The target is a lipocalin-like domain-containing protein from Roseateles.

Target sequence: MKTMTLLRRRLTLAGLLGMAGLASAQQPDSARPPVLVGHWRRTRIVLEEPVDDHLTLGADGRMTTWQVKATSRSTPQAGRWRVLEGQLMLQVPGEAEGGAPYFIHEGRLVFPNIPNRRQFWERMP

Starting binder: EIRKATVSTTLNGDNFTLEIFYNPDDPDDLSVTITAEDGDYEILSAEYIDPDDGIIRIEFKDDDGQKYEILVAIEYFPGFFTVHFKPPRPIDDQ

In silico complex, binder last:
């Protein structure tokens, strides 16, 4: 292996990462912003019971959601996610892809336009 | 657009399923079907009692005329939905 090839690979990788981040036409905005990647939780009162809603957003564009009550846990739904034009787009099998405007406020995920909900989702460790 | 939510639970040891057809944009666009493993049940009514929180009251009866209520909460988030319910309970003829 040539010494130039190894140096070229190091520089090419650093340059490609820099250029890929700047010149990627297939992700002109961040389709999977790192700030959204993680495990999110909100707590609400549903039919007089506390319910924890869980949402995971993976760096690979996978998502999972499930609910936890004191005595039960729902079967997780797995799907895909991406950001498009300021909206968090989600899709689980059997449903059309849907989107909701979102923002991050003080490390919390907020969906301001979801009806009857003004809840912050907290990031889980 | 009409969405479907499914509730599967038991009543007196009999497994039954509600299929709830709802429209997130129109609470009047609501219908429910019921099937059970052993018993026969009839839907008497289905209505939102809290449309903002997505809470639906479904009233149904068995072949003996005993009425029951089940409360179901459906939150539709574009791309997925959540369903919660309390166990069905008998209600008096009042």
């Amino acid at each position: 292996m040539k010494t130039m090839t190894l140096l070229r690979r190091r520089l090419t990788l650093a340059g490609l990462l820099g250029m890929a981040g700047l010149a990627s036409a297939q992700q002109p905005d961040s389709a999977r912003p790192p700030v959204l990647v993680g495990h999110w939780r909100r707590t609400r009162i549903v039919l007089e019971e506390p319910v924890d809603d869980h949402l995971t957003l993976g760096a690979d564009g996978r998502m999972t959601t499930w609910q936890v009550k004191a005595t039960s846990r729902s079967t997780p739904q797995a799907g895909r996610w991406r950001v498009l034009e300021g909206q968090l787009m989600l899709q689980v099998p059997g449903e059309a892809e849907g989107g909701a405007p979102y923002f991050i406020h003080e490390g919390r995920l907020v969906f301001p336009n979801i009806p009857n909900r003004r809840q912050f989702w907290e990031r889980m460790p | 657009e009409i969405r479907k939510a499914t509730v599967s639970t038991t009543l007196n040891g009999d497994n039954f399923t509600l299929e709830i057809f709802y429209n997130p944009d129109d609470p009047d666009d609501l219908s429910v079907t019921i099937t059970a493993e052993d018993g026969d049940y009839e839907i008497l009514s289905a209505e939102y009692i809290d449309p903002d929180d997505g809470i639906i009251r479904i009233e149904f009866k068995d072949d003996d005329g005993q009425k029951y209520e089940i409360l179901v909460a459906i939150e539709y988030f574009p791309g997925f939905f959540t369903v919660h319910f309390k166990p069905p309970r008998p209600i008096d003829d009042q």

All structures and binding effects here are predictions from modelled interfaces, not measurements.

## Step 1: D53K

The D53K change is predicted to help binding. In this binder loop, aspartate grazes the target's N116, and lysine merely grazes R117. Elsewhere, binder F77 gains contact with target W121, and binder E75 escapes the like charge of the target's own D53, although a backbone hydrogen bond to V92 disappears. The benefit may therefore be indirect. We keep D53K, making this design the incumbent.

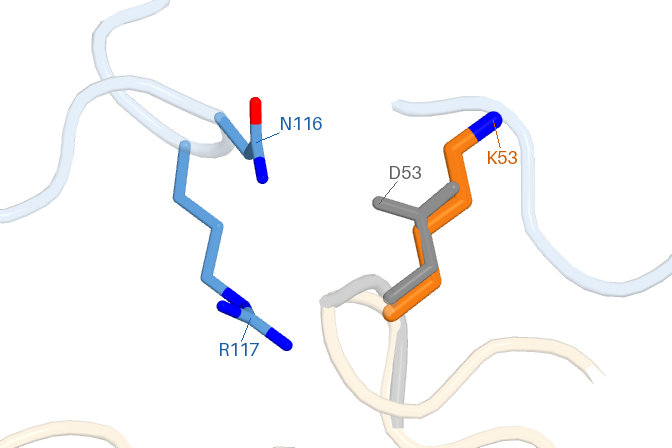
D53K, with the old side chain gray, the new one orange, and target N116 and R117 blue. These views use one predicted model apiece and draw its polar contacts as dashes; the text counts only contacts that most of the models share.

## Step 2: P78I

After P78I, the modelled binder holds on more tightly than the incumbent. This loop proline rests against target G98, G99 and A100. As the binder shifts, isoleucine gives up G98 but reaches L90 and F111, hydrophobic partners that plausibly suit it in this setting. We carry P78I forward.

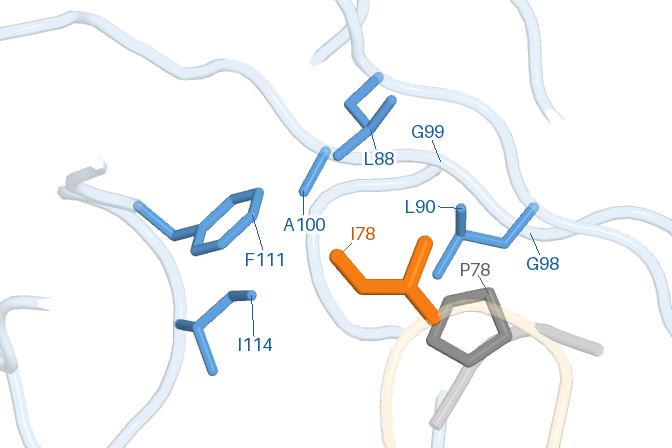
P78I near target L90, G99, A100 and F111, with the old binder laid onto the new pose.

## Step 3: S45N, Y76M, F80Q

With S45N, Y76M and F80Q, the predicted interface is worse than the incumbent's. Position 45 makes no lasting contact, and 76 loses a faint touch on target G98. On strand 7, phenylalanine 80 lies against target T65 and V92, while polar glutamine keeps only V92. Lost packing may contribute, but three changes share the blame.

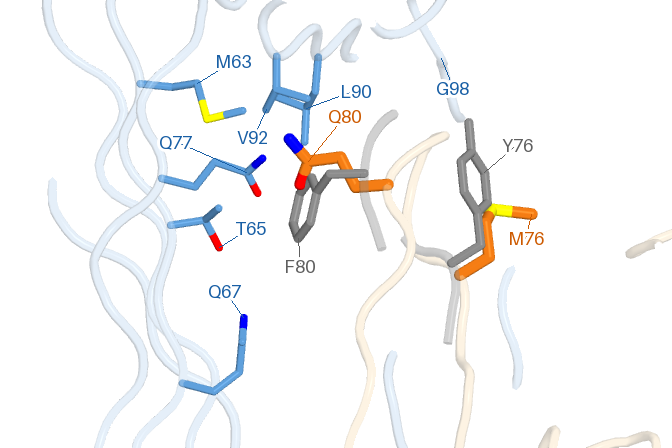
F80Q and Y76M, with target T65, V92 and G98.

## Step 4: I74Q

Given I74Q, we expect the binder to bind far less strongly. Neither side chain at this strand 6 position holds on to the target, so contacts offer no explanation. The binder does move, and perhaps its own fold needs a hydrophobic residue here.

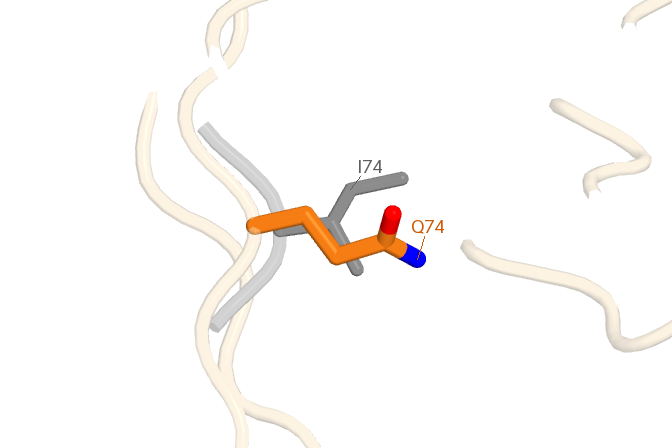
I74Q, with no target residue close enough to draw.

## Step 5: L30V, E75W, T82S

L30V, E75W and T82S send predicted binding sharply down. Position 30 stays out of contact. Tryptophan 75 leans on target R44 but cannot replace glutamate's salt bridge. Serine 82 loses threonine's hydrogen bond to that same arginine and most of its contact with Q67. Stripping R44 of both polar partners is a plausible cause.

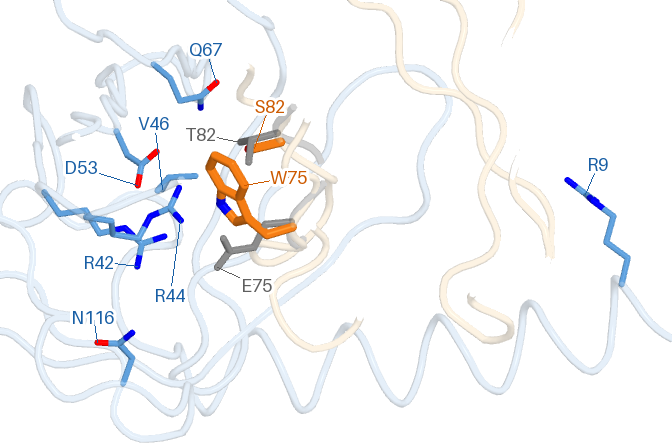
E75W and T82S around target R44 and Q67.

## Step 6: Y22F, Q66K, F80K

Together, Y22F, Q66K and F80K weaken predicted binding. The first two have no stable target partner. Lysine 80 still reaches target T65 and V92, but brings a charge to a largely nonpolar spot. Nearby, binder T82 lets go of R44 and Q67, which may also matter.

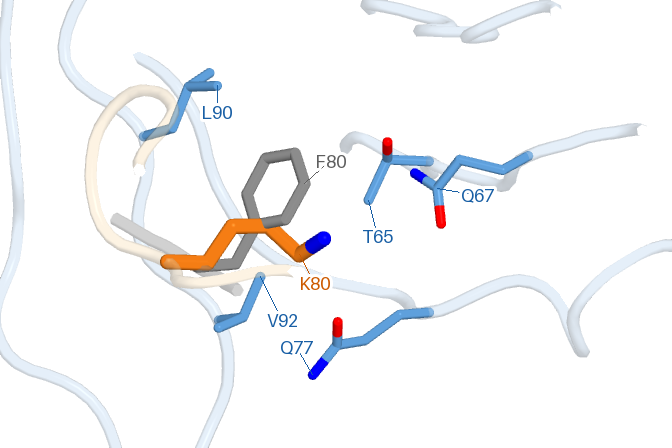
F80K beside target T65 and V92.

## Step 7: N23D, Q66K, I78P

The N23D, Q66K and I78P changes hurt binding in the model. Only position 78 engages the target, where the restored proline trades L90 and F111 for G98 and I114. That could cost hydrophobic packing, though this step cannot separate it from the other changes.

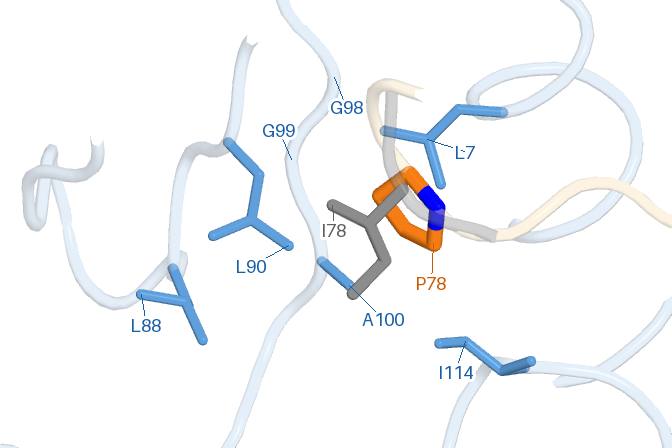
I78P among target L90, G98, G99, A100 and I114.

## Step 8: E42F, Y76R, F77Y

After E42F, Y76R and F77Y, the predicted grip is much looser than the incumbent's. Positions 42 and 76 make little or no contact. On strand 6, phenylalanine 77 nestles among target R42, F111, I114 and W121. Tyrosine keeps only W121, turning toward D53 and hydrogen bonding to T65, while binder I78 loses G99 and A100. The hydroxyl may draw the ring out of its niche.

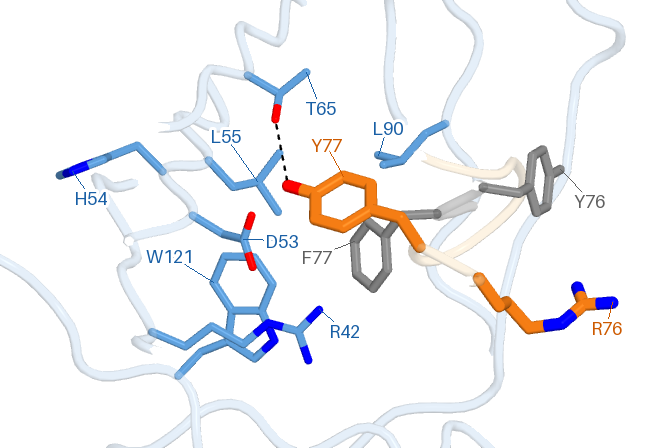
F77Y and Y76R, with target R42, D53, T65 and W121.

## Step 9: F85Y

With F85Y, the modelled interface is about as good as the incumbent's. This strand 7 residue hydrogen bonds to target K69 through the backbone, which either side chain allows. We leave the change behind.

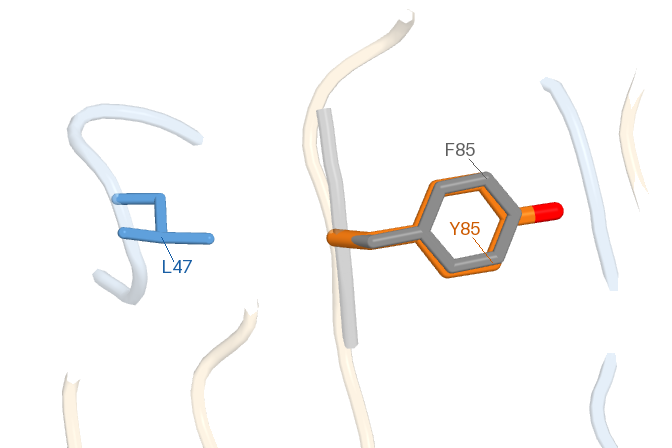
F85Y, with target L47.

## Step 10: L30F, F77M, K86G

Make L30F, F77M and K86G, and the binder is expected to bind much less strongly. Phenylalanine 30 only brushes target M4. Methionine 77 keeps W121 and meets D53, but abandons R42, F111 and I114. Glycine 86 removes a loop lysine that lay against target L47 and paired with E48. Either loss could be costly.

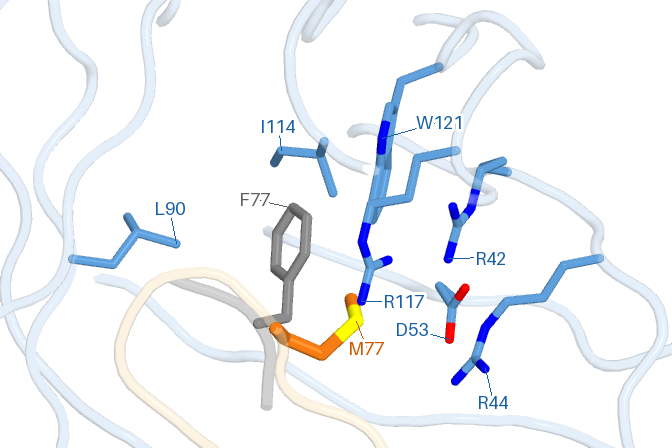
F77M near target R42, D53, I114 and W121.

## Step 11: P24R, L30I, E47D

P24R, L30I and E47D leave predicted binding flat. None of these binder positions engages the target before or after. Binder F80 picks up target L90 without evident benefit, and the incumbent stays.

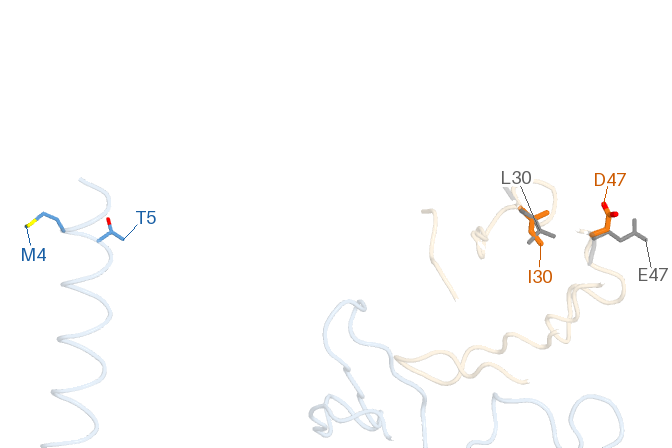
E47D and L30I, with target M4 and T5.

## Step 12: L44V

L44V has essentially no effect on predicted binding. It shortens a strand 4 side chain with no regular target partner. Binder F77 loses target R42, suggesting that this particular contact is dispensable. The incumbent is unchanged.

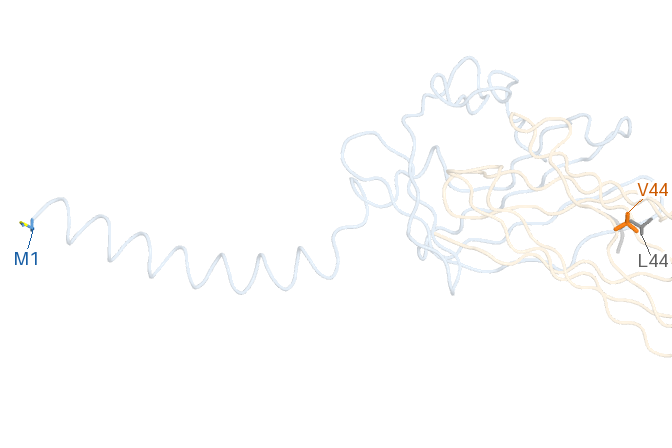
L44V, with target M1.

## Step 13: F81W, H84I, F85H

The F81W, H84I and F85H changes are computed to help binding. All sit on strand 7, where 81 and 85 retain backbone hydrogen bonds to target Q77 and K69. Isoleucine 84 meets V46, V51 and Q67, as histidine did, and may suit those two valines better. Binder F80 also gains L90, and K86 forms a salt bridge with E49. We cannot credit any one change, and all three go forward.

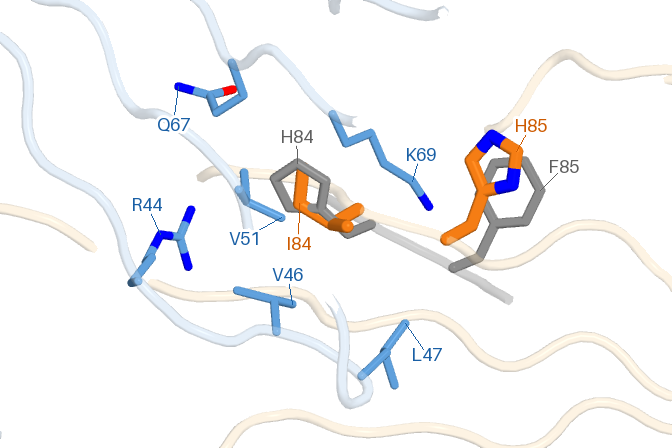
H84I and F85H near target V46, V51, Q67 and K69.

## Step 14: L71E

After L71E, the modelled binder holds on about as tightly as the incumbent. Leucine on strand 6 rests against target L47, which glutamate hardly reaches, and binder K86 switches from E49 to E48. Perhaps L47 has enough other partners. We retain the leucine.

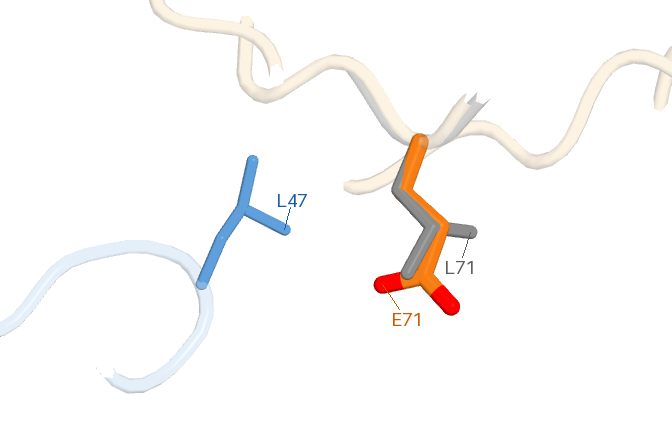
L71E beside target L47.

## Step 15: L18F, I78F, I84F

With L18F, I78F and I84F, the predicted interface is poorer than the incumbent's. Position 18 remains out of contact. Phenylalanine 78 adds target L88, G98 and I114, and phenylalanine 84 adds K69. More contact need not mean a better fit: the binder shifts, possibly to accommodate the bulky rings.

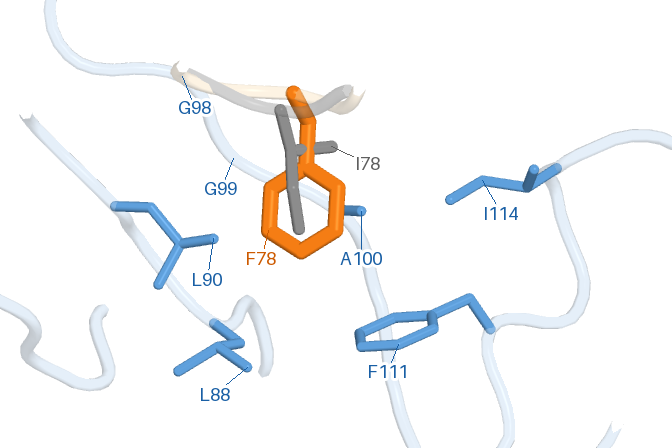
I78F among target L88, L90, G98, F111 and I114.

## Step 16: R3E, L71I, F77Q

Changed by R3E, L71I and F77Q, the binder is expected to bind far less strongly. On strand 1, reversing the charge at position 3 turns a salt bridge with target E95 into repulsion. Isoleucine 71 preserves contact with L47. Glutamine 77 hydrogen bonds to R42 but forfeits the ring's hydrophobic packing. Positions 3 and 77 are both reasonable suspects.

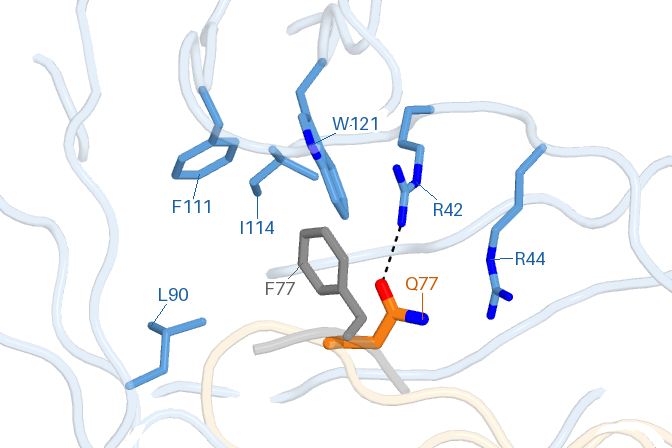
F77Q near target R42, F111, I114 and W121.

## Step 17: I78P

I78P alone leaves predicted binding about level with the incumbent. Proline again exchanges target L90 and F111 for G98 and I114. This time binder F77 takes up L90, and G79 regains the backbone hydrogen bond to V92, which may compensate. Isoleucine stays, though its advantage seems to depend on the surrounding sequence.

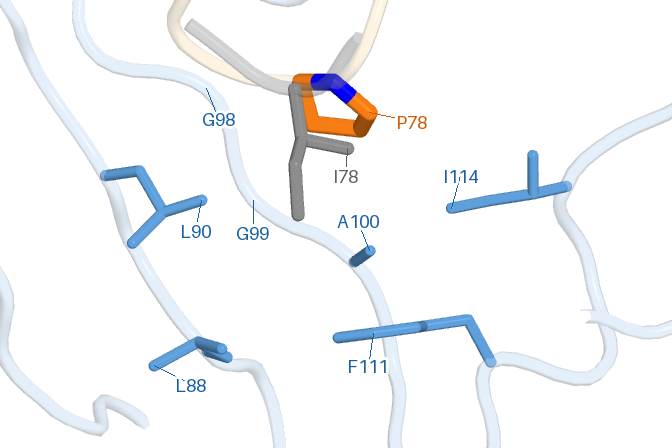
I78P, with target L90, G98, F111 and I114.

## What the predictions favor

The best design comes from step 13 and carries D53K, P78I, F81W, H84I and F85H. It is predicted to bind far better than the starting binder, with a confidently modelled interface.

Final binder: EIRKATVSTTLNGDNFTLEIFYNPDDPDDLSVTITAEDGDYEILSAEYIDPDKGIIRIEFKDDDGQKYEILVAIEYFIGFWTVIHKPPRPIDDQ

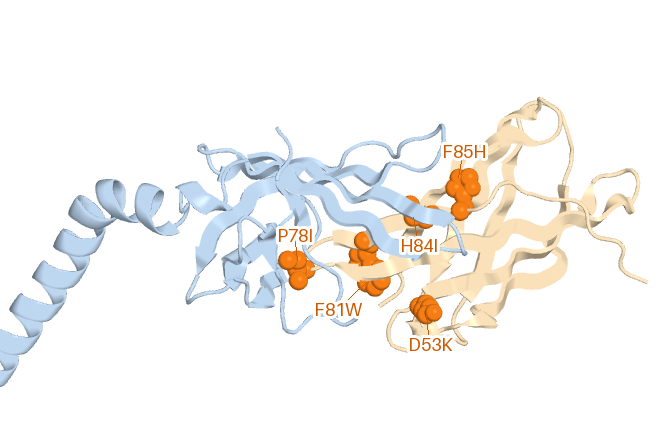
The final complex, with the target pale blue, the binder pale orange and the changed side chains as orange spheres.

Binder strands 6 and 7 and their adjoining loops carry most of the interface. The predictions favor phenylalanine at 77, against target F111, I114 and W121, and at 80, against T65, L90 and V92. Every replacement of either fares worse, though always alongside other changes. They favor moderately sized hydrophobic residues at 78 and 84, with proline sometimes serving at 78. Positions 81 and 85 contribute backbone hydrogen bonds and accept more than one side chain.

Around this core, the favored design offers target R44 an acid at 75 and a hydroxyl at 82, and meets target E95 and E49 with positive charges at 3 and 86. It prefers lysine to aspartate at 53. Binder I55, L71 and A73 cover target L47, with some latitude at 71.

The predictions argue against polar replacements at 77 and 80, large rings at both 78 and 84, and removing those charge partners. They also warn against glutamine at 74, a position that matters without any steady hold on the target.